The target is an Actinomycetes protein containing a pyrroline-5-carboxylate reductase catalytic N-terminal domain.

Target sequence: MTTISIIGSGKMGAAIAEVAVRAGAEVQIVKRSAASASAARPGFTYGALGDRLTGDLVVLAVPYSAYPGILERYRDQLGEKVVIDISNPIDFSTYDELLSPADSSTAAELAQQLPEGAAVVKAFNVNLGDTLVSGTNGTTPTTVLVAGDYADAKQQVAALVEAAGMRAIDVGPLTRARELEAMGFLQIIMAALGKTRYETGFALLP

Starting nanobody, numbered sequentially: EVQLVESGGGVVQPGGSLRLSCVASRIDYKLYIVAWYRQTPGNQRDWLATILFDGDSDYADSVKGRFTVSRDNAKNTVYLQMNSLRPEDTALYYCRDLRNKYWGQGTLVTVSS

Predicted structure:
């Protein structure tokens, strides 16, 4: 049985929680405050930042700027975890640049900061929340692109995605996160400028 | 040629609230990505918040929890709701169209007793 902790409860965190429930996983939602965590619902366990992480998979569903605080709190728990980076490191003040260096990625920087034994996977950053919730992108199943350096970690993420009725594609080592972050950025900018609708995103067709 | 037009500034006591509005000078120019900034004399403009066409928004840490950006796409208008105002919020407030980098003239907010 798959167990997953989702740190953050914004739009993408909620969408990934729906994917995980659809896949039959046990889901822990970790919010910033205990007040937010007071209501319990079937299928979800709610916690506050600082609570023990119960998932084997850990999703960082927070803005990139929040990563230092999360790592300060959770670094020691992440050594045996699959850590899923969903971020697009966009400069929100301009919406015209990525914050990460052109020859690196948020995922690569995260991997350097985690304890030995942690496995970083880049996934979900190119998917729009609505297509994750519905499981479809237009008339095709939603495809989640997965990058990382550890085959077992990528397989766990892929299995979750496939159990939720979507397709997963292993796109290679973690260095591919650079391309995924650029792709996610381009998709977001096109929607934000009104060139595409926010309900759709890139699709891989046969 | 397009300019953005801010309105709603004024004088308010500490703890008070104001709502700023941002529109385009041309009725046919649709606002997509809009950001709010503020500026005090002698300083650079500080970013406050950005709102996308679908309503998704992001905030600078200094105003998170107190300021809310919103939009009414039918009126082609973006708003900045400012609550719990403090004297340090006194500034000239600008909206900016991030798609084509147009600025407004600014609207003055003064927080004083």
């Amino acid at each position: 049985m798959t167990t997953i902790s989702i740190i953050g409860s914004g739009k993408m965190g909620a969408a990934i929680a729906e994917v995980a429930v659809r896949a039959g996983a046990e889901v822990q939602i970790v919010k910033r405050s205990a007040a937010s965590a007071s209501a319990a619902r079937p299928g979800f366990t709610y916690g506050a930042l600082g609570d023990r992480l119960t998932g084997d998979l850990v999703v960082l569903a927070v803005p990139y700027s929040a990563y230092p605080g999360i790592l300060e709190r959770y670094r020691d728990q992440l050594g045996e975890k699959v850590v899923i980076d969903i971020s697009n490191p966009i400069d929100f003040s301009t919406y015209d640049e990525l914050l990460s260096p052109a020859d690196s990625s948020t995922a690569a920087e995260l991997a350097q900061q985690l304890p030995e034994g942690a496995a970083v996977v880049k996934a979900f950053n190119v998917n729009l929340g609505d297509t994750l919730v519905s499981g479809t992108n237009g008339t095709t199943p939603t495809t989640v692109l997965v990058a990382g350096d550890y085959a077992d970690a990528k397989q766990q993420v892929a299995a979750l995605v496939e159990a939720a009725g979507m397709r997963a594609i292993d796109v290679g080592p973690l260095t591919r996160a650079r391309e995924l972050e650029a792709m996610g950025f381009l998709q977001i900018i096109m929607a934000a400028l009104g060139k595409t609708r926010y309900e759709t995103g890139f699709a891989l067709l046969p | 040629e397009v300019q953005l037009v801010e309105s709603g500034g004024g004088v308010v006591q500490p703890g008070g609230s104001l709502r700023l509005s941002c529109v385009a000078s041309r009725i046919d120019y649709k606002l997509y990505i809009v950001a709010w900034y503020r500026q005090t004399p002698g300083n650079q403009r500080d970013w406050l918040a950005t709102i996308l066409f679908d309503g998704d928004s992001d905030y600078a840490d200094s105003v998170k929890g107190r300021f809310t950006v919103s939009r009414d796409n039918a009126k082609n208008t973006v708003y900045l709701q400012m609550n719990s105002l403090r004297p340090e919020d006194t500034a000239l407030y600008y909206c900016r169209d991030l798609r084509n980098k147009y600025w407004g003239q600014g609207t003055l907010v003064t927080v004083s007793s």

Every structure and binding outcome here is a computed prediction; none is measured.

## Candidate 1

Problem: In the starting binder, our reference, CDR1's Ile33 touches target Tyr95, Ala192 and Leu193, and CDR2's Leu52 touches Tyr95. Is there any binding benefit from Ile33→Thr with Leu52→Gly?

Solution: None; the pair is a predicted liability. Thr33 hydrogen-bonds to target Tyr198 and the Ala192 backbone, but both positions leave Tyr95 and the binder shifts. The new bonds probably cannot replace the lost hydrophobic cover.

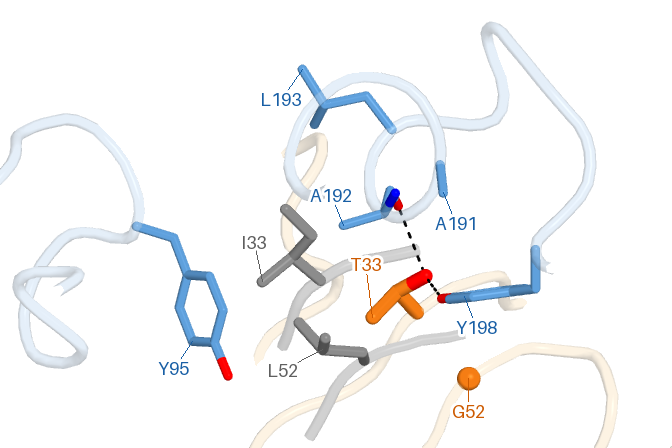
Ile33→Thr and Leu52→Gly near target Tyr95, Ala192 and Tyr198, with old side chains gray, new ones orange and target residues blue. Each close-up shows one of several predicted models, with close polar atoms joined by dashes; the text follows the consensus of the predictions, so the two can differ.

## Candidate 2

Problem: In CDR2, Asp54 rests against target Tyr198 and Asp58 against target Phe92. What happens to binding with Asp54→Asn and Asp58→His?

Solution: It likely goes up, and this becomes the reference. Asn54 stays on Tyr198, while His58 keeps Phe92 and adds packing and a hydrogen bond with target Tyr95. Removing negative charges beside aromatic rings may also help, though neither swap can claim the credit alone.

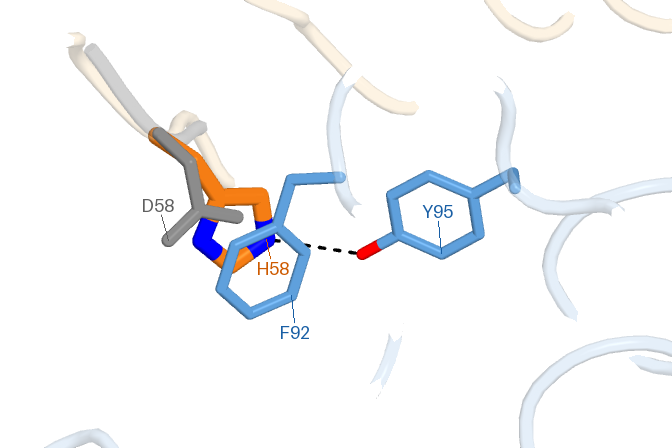
Asp58→His beside target Phe92 and Tyr95.

## Candidate 3

Problem: Binder Ile33 now touches only target Tyr95, and CDR2's Phe53 grazes target Tyr198. True or false: Ile33→Val with Phe53→His would cost some binding.

Solution: False; predicted binding is retained, and the reference stands. Val33 still reaches Tyr95, and His53 finds no lasting partner. Valine apparently supplies enough hydrophobic surface, and Phe53 had little contact to lose.

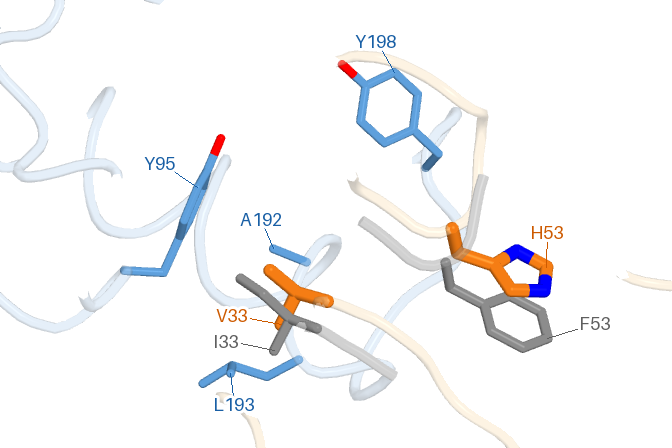
Ile33→Val and Phe53→His near target Tyr95 and Tyr198.

## Candidate 4

Problem: Binder Ile33 lies against target Tyr95, and CDR3's Lys101 forms a salt bridge with target Asp96. Does binding benefit from Ile33→Phe with Lys101→Arg?

Solution: No, the pair is a large predicted liability. Yet Phe33 adds target Ile189, Ala192 and Leu193, while Arg101 keeps the bridge and hydrogen-bonds to the target's Thr94 backbone. These contacts do not explain the loss, though the ring may be too bulky.

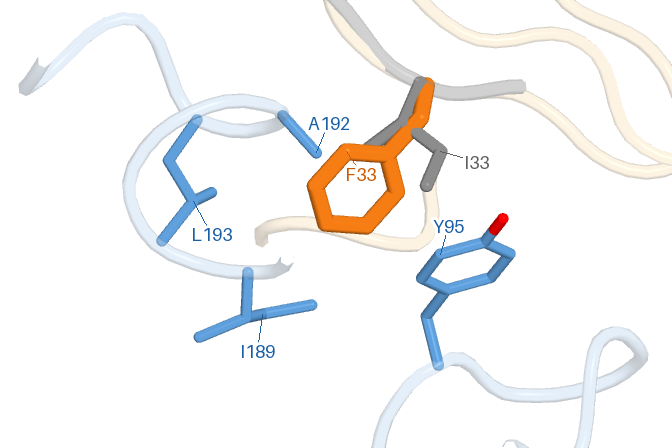
Ile33→Phe among target Tyr95, Ile189, Ala192 and Leu193.

## Candidate 5

Problem: CDR3's Leu98 sits against target Thr94. What happens to binding in the Leu98→Ile variant?

Solution: It likely goes down, so we keep leucine. Ile98 still touches Thr94 and binder Ile33 gains target Leu193, but binder Thr50 and His58 lose target Tyr95. Branching closer to the backbone may unsettle the fit across the interface.

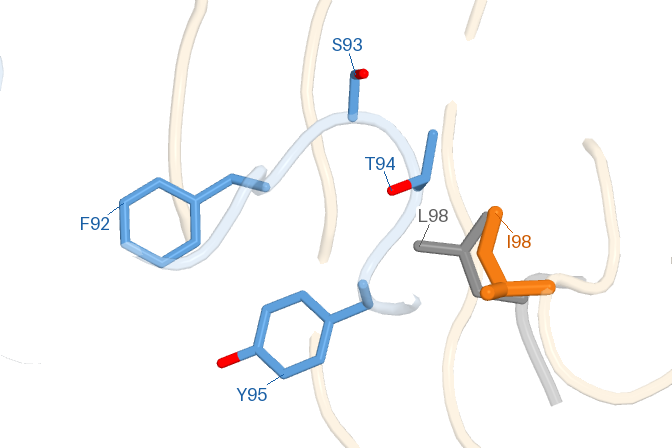
Leu98→Ile near target Thr94 and Tyr95.

## Candidate 6

Problem: CDR2's Thr50 hydrogen-bonds to the target's Phe92 backbone and touches Tyr95. Binder His58 contacts both residues, and CDR3's Arg99 leans on target Leu193. True or false: Thr50→Leu, His58→Leu and Arg99→Tyr together would cost binding.

Solution: True; the predicted loss is large, and the binder cannot be placed reliably. Neither leucine can make its predecessor's side-chain hydrogen bond, a plausible cause, but the three swaps cannot be separated.

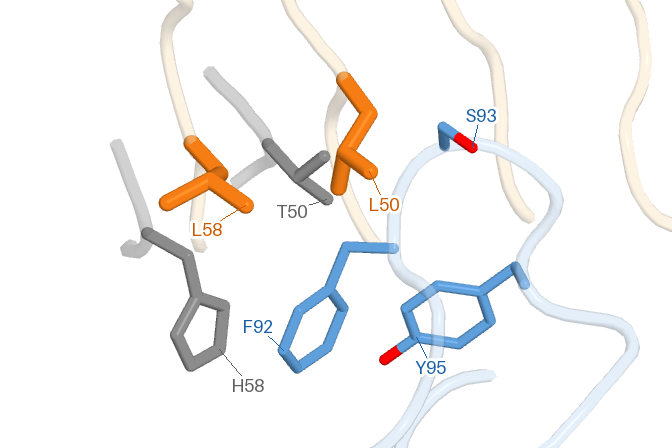
Thr50→Leu and His58→Leu near target Phe92, Ser93 and Tyr95.

## Candidate 7

Problem: Binder Phe53 skims target Tyr198, His58 engages target Phe92 and Tyr95, and Arg99 touches target Leu193. Any benefit from Phe53→Asp, His58→Asn and Arg99→Lys?

Solution: Yes, a predicted benefit, and all three enter the reference. Asp53 nestles against Tyr198 and hydrogen-bonds to it, while Lys99 adds a bond to the Leu193 backbone. Asn58 keeps only Phe92, so the new bonds may outweigh the loss at Tyr95.

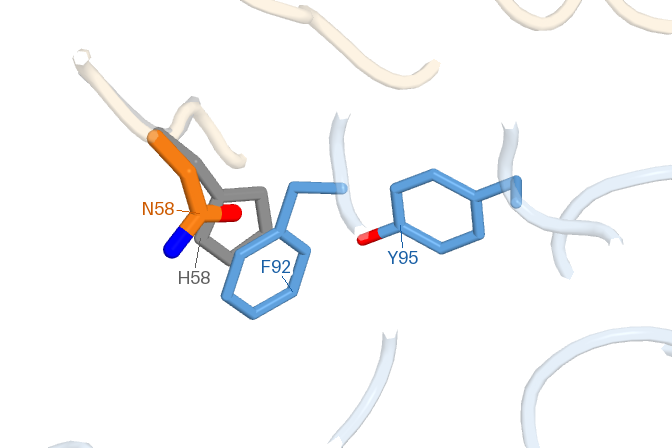
His58→Asn beside target Phe92 and Tyr95.

## Candidate 8

Problem: CDR1's Tyr32 covers target Leu193 and Gly194, and neighboring Ile33 meets target Tyr95 and Ala192. How does binding respond to Tyr32→Phe with Ile33→Phe?

Solution: It likely falls sharply, and the reference stays. Phe32 only brushes the target, Phe33 again extends to target Ile189 and Leu193, and binder Leu52 loses Ala192. Both candidates carrying Phe33 fare badly, which suggests crowding, although neither isolates it.

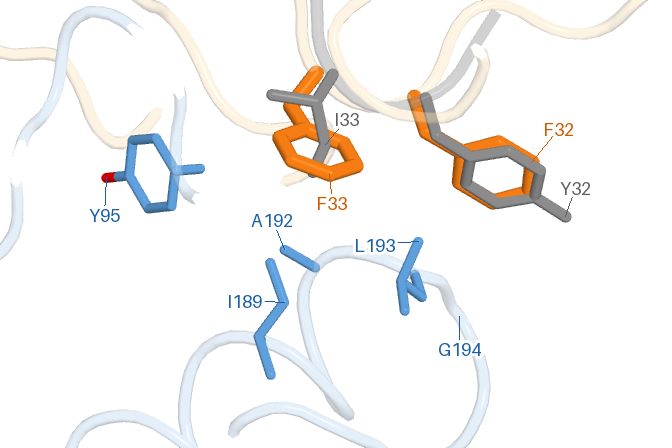
Tyr32→Phe and Ile33→Phe near target Tyr95, Ile189, Leu193 and Gly194.

## Candidate 9

Problem: Binder Leu52 touches target Tyr95, Ala192 and Tyr198, while binder Asn58 touches target Phe92. True or false: Leu52→Phe with Asn58→Lys would weaken binding.

Solution: True, with a steep predicted drop and no dependable binding arrangement. The ring may not fit where leucine did, or lysine's charge may suit the aromatic patch poorly. We keep neither.

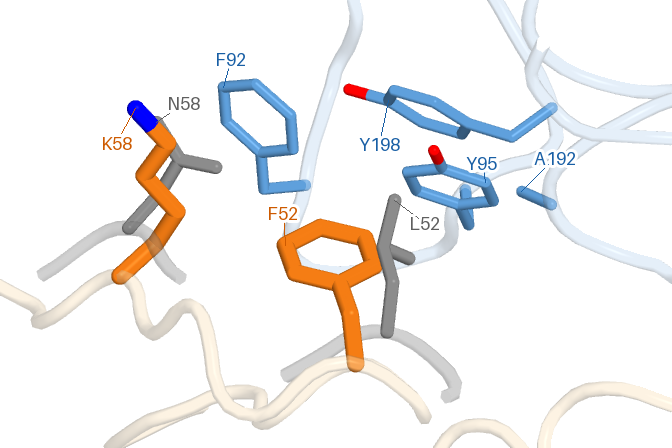
Leu52→Phe and Asn58→Lys near target Phe92, Tyr95, Ala192 and Tyr198.

## Candidate 10

Problem: Binder Thr50 hydrogen-bonds to the target's Phe92 backbone and lies against Tyr95. Is anything gained from Thr50→Phe?

Solution: No, it is a major predicted liability. Phe50 touches both rings but forfeits the bond. Although framework Trp47 now bonds to that backbone, binder Ile33 loses target Ala192, and binder Leu98 loses target Thr94 and Tyr95. This site seems to need a small polar side chain, consistent with the earlier Leu50 result.

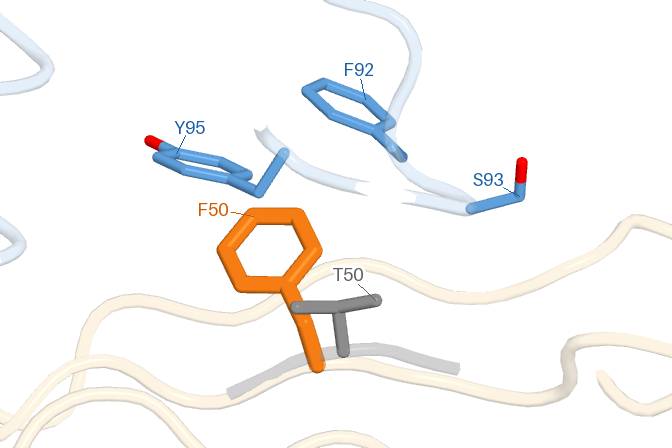
Thr50→Phe beside target Phe92, Ser93 and Tyr95.

## Candidate 11

Problem: Binder Asp53 touches and hydrogen-bonds to target Tyr198. What happens to binding in the Asp53→Asn variant?

Solution: It likely goes up, giving a new reference. Asn53 keeps Tyr198, settles against target Ala192 and hydrogen-bonds to the backbone of target Ala191 and Ala192. Unlike aspartate, its amide can donate bonds to carbonyls at a helix end. That probably outweighs binder Leu52 losing Tyr198 and binder Lys99 losing its backbone bond.

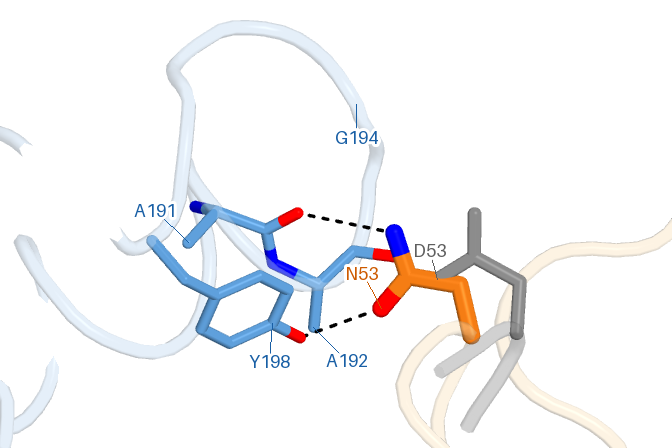
Asp53→Asn near target Ala191, Ala192 and Tyr198.

## Candidate 12

Problem: Binder Asn58 touches target Phe92 and now also hydrogen-bonds to target Tyr95. True or false: Asn58→His would sacrifice some binding.

Solution: False; predicted binding holds about level, and Asn58 stays. His58 preserves both interactions and adds packing against Tyr95. Either polar side chain seems adequate, so this swap probably contributed little to candidate 7's gain.

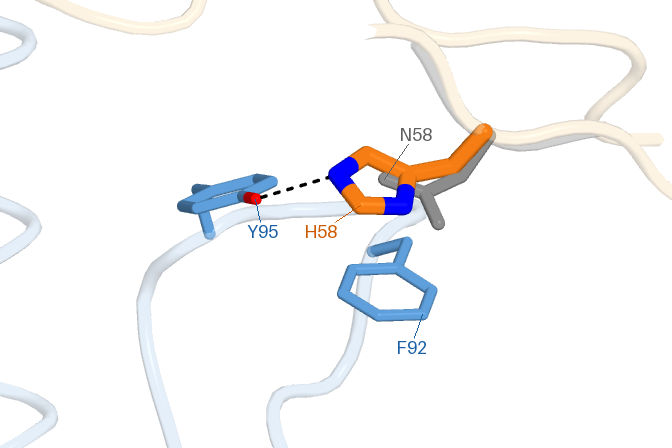
Asn58→His beside target Phe92 and Tyr95.

## Candidate 13

Problem: CDR2's Asp56 forms a salt bridge with target Lys11, and binder Leu98 rests on target Thr94. Any binding benefit from Asp56→Glu with Leu98→Tyr?

Solution: None; the predicted penalty is large. Glu56 makes no stable contact despite keeping the charge, and Tyr98 moves onto target Asp96 and Leu193. Binder Lys99 loses Leu193, and binder Lys101 loses its bridge to Asp96. Losing both salt bridges is a likely cause.

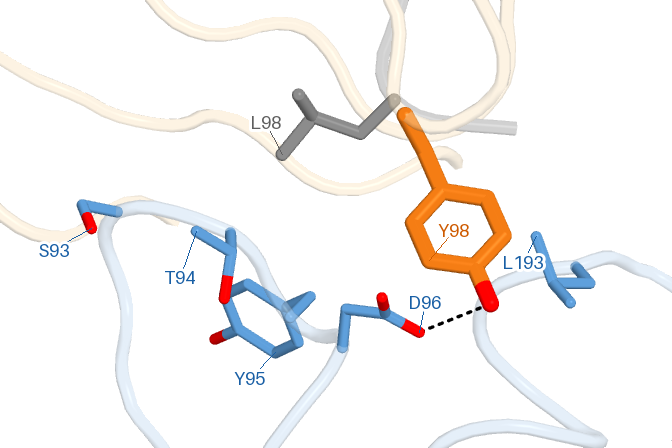
Leu98→Tyr near target Thr94, Asp96 and Leu193.

## Candidate 14

Problem: Binder Leu52 lies against target Tyr95 and Ala192. Where does binding go with Leu52→Tyr?

Solution: It likely goes far down, with no credible placement of the binder. This lone swap echoes the candidate carrying Phe52, suggesting that the space is too tight for an aromatic ring. Leucine remains.

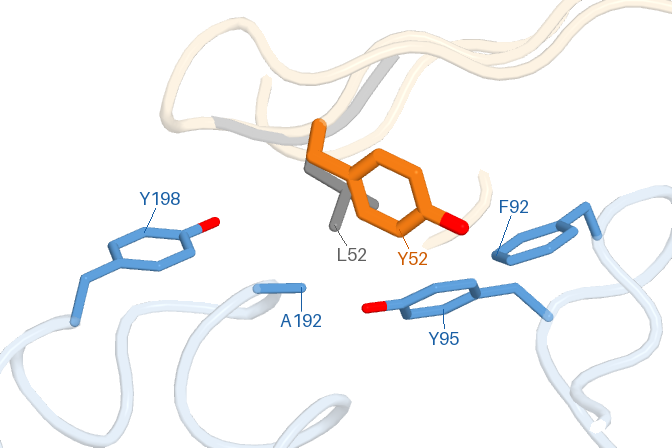
Leu52→Tyr near target Tyr95, Ala192 and Tyr198.

## Candidate 15

Problem: Binder Tyr32 touches target Leu193 and Gly194, Leu52 touches target Tyr95 and Ala192, and Asn54 touches target Tyr198. True or false: Tyr32→Ser, Leu52→Ile and Asn54→Trp together would cost binding.

Solution: True, much predicted binding is lost, and the reference holds. Ser32 hardly reaches the target, while Ile52 keeps leucine's partners. Trp54 spreads over target Ala191, Ala192 and Tyr198, and binder Asn53 loses Tyr198. Lost cover at position 32 and crowding at 54 could both contribute.

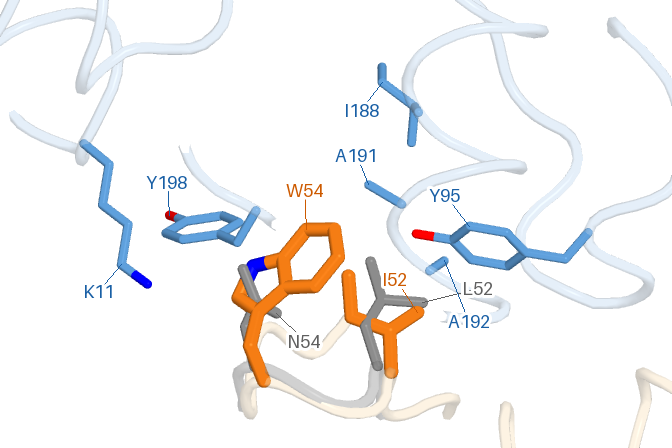
Leu52→Ile and Asn54→Trp near target Tyr95, Ala191, Ala192 and Tyr198.

## What the target wants

The best design overall is candidate 11, predicted to bind far better than the start through a confidently modelled interface. It carries Phe53→Asn, Asp54→Asn, Asp58→Asn and Arg99→Lys.

Final sequence: EVQLVESGGGVVQPGGSLRLSCVASRIDYKLYIVAWYRQTPGNQRDWLATILNNGDSNYADSVKGRFTVSRDNAKNTVYLQMNSLRPEDTALYYCRDLKNKYWGQGTLVTVSS

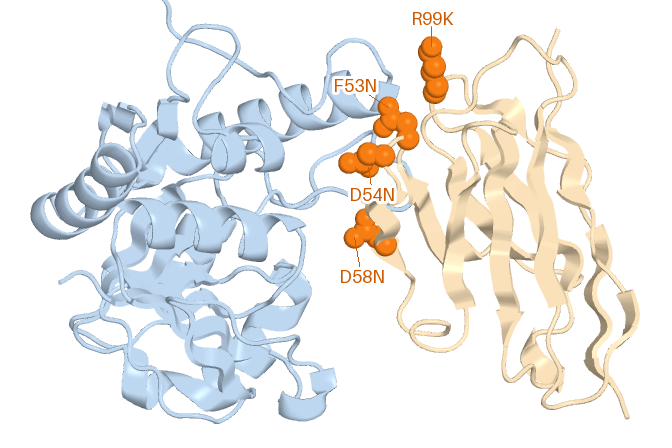
The final complex, with the target pale blue, the binder pale orange and side chains that differ from the start as orange spheres.

The predictions favor a binder that holds the target's Phe92–Asp96 loop and its Ala191–Leu193 helix end together. Along the loop, keep binder Thr50 and framework Tyr37 for backbone hydrogen bonds, Trp47 and Leu98 for packing, and Asn or His at 58. Between target Tyr95 and Ala192, moderate aliphatic side chains fare best: Leu at binder position 52, and Ile or perhaps Val at 33.

At the helix end, the models favor a hydrogen-bond donor at binder position 53, with Asn the clearest single improvement, alongside Asn54 on target Tyr198 and Tyr32 and Lys99 on target Leu193. Preserve the salt bridges from binder Asp56 to target Lys11 and from binder Lys101 to target Asp96.

The predictions argue against aromatic rings at binder positions 50 and 52, and against isoleucine at 98. Rings at 33, 54 and 98 also look unfavorable, though each appears only alongside other swaps.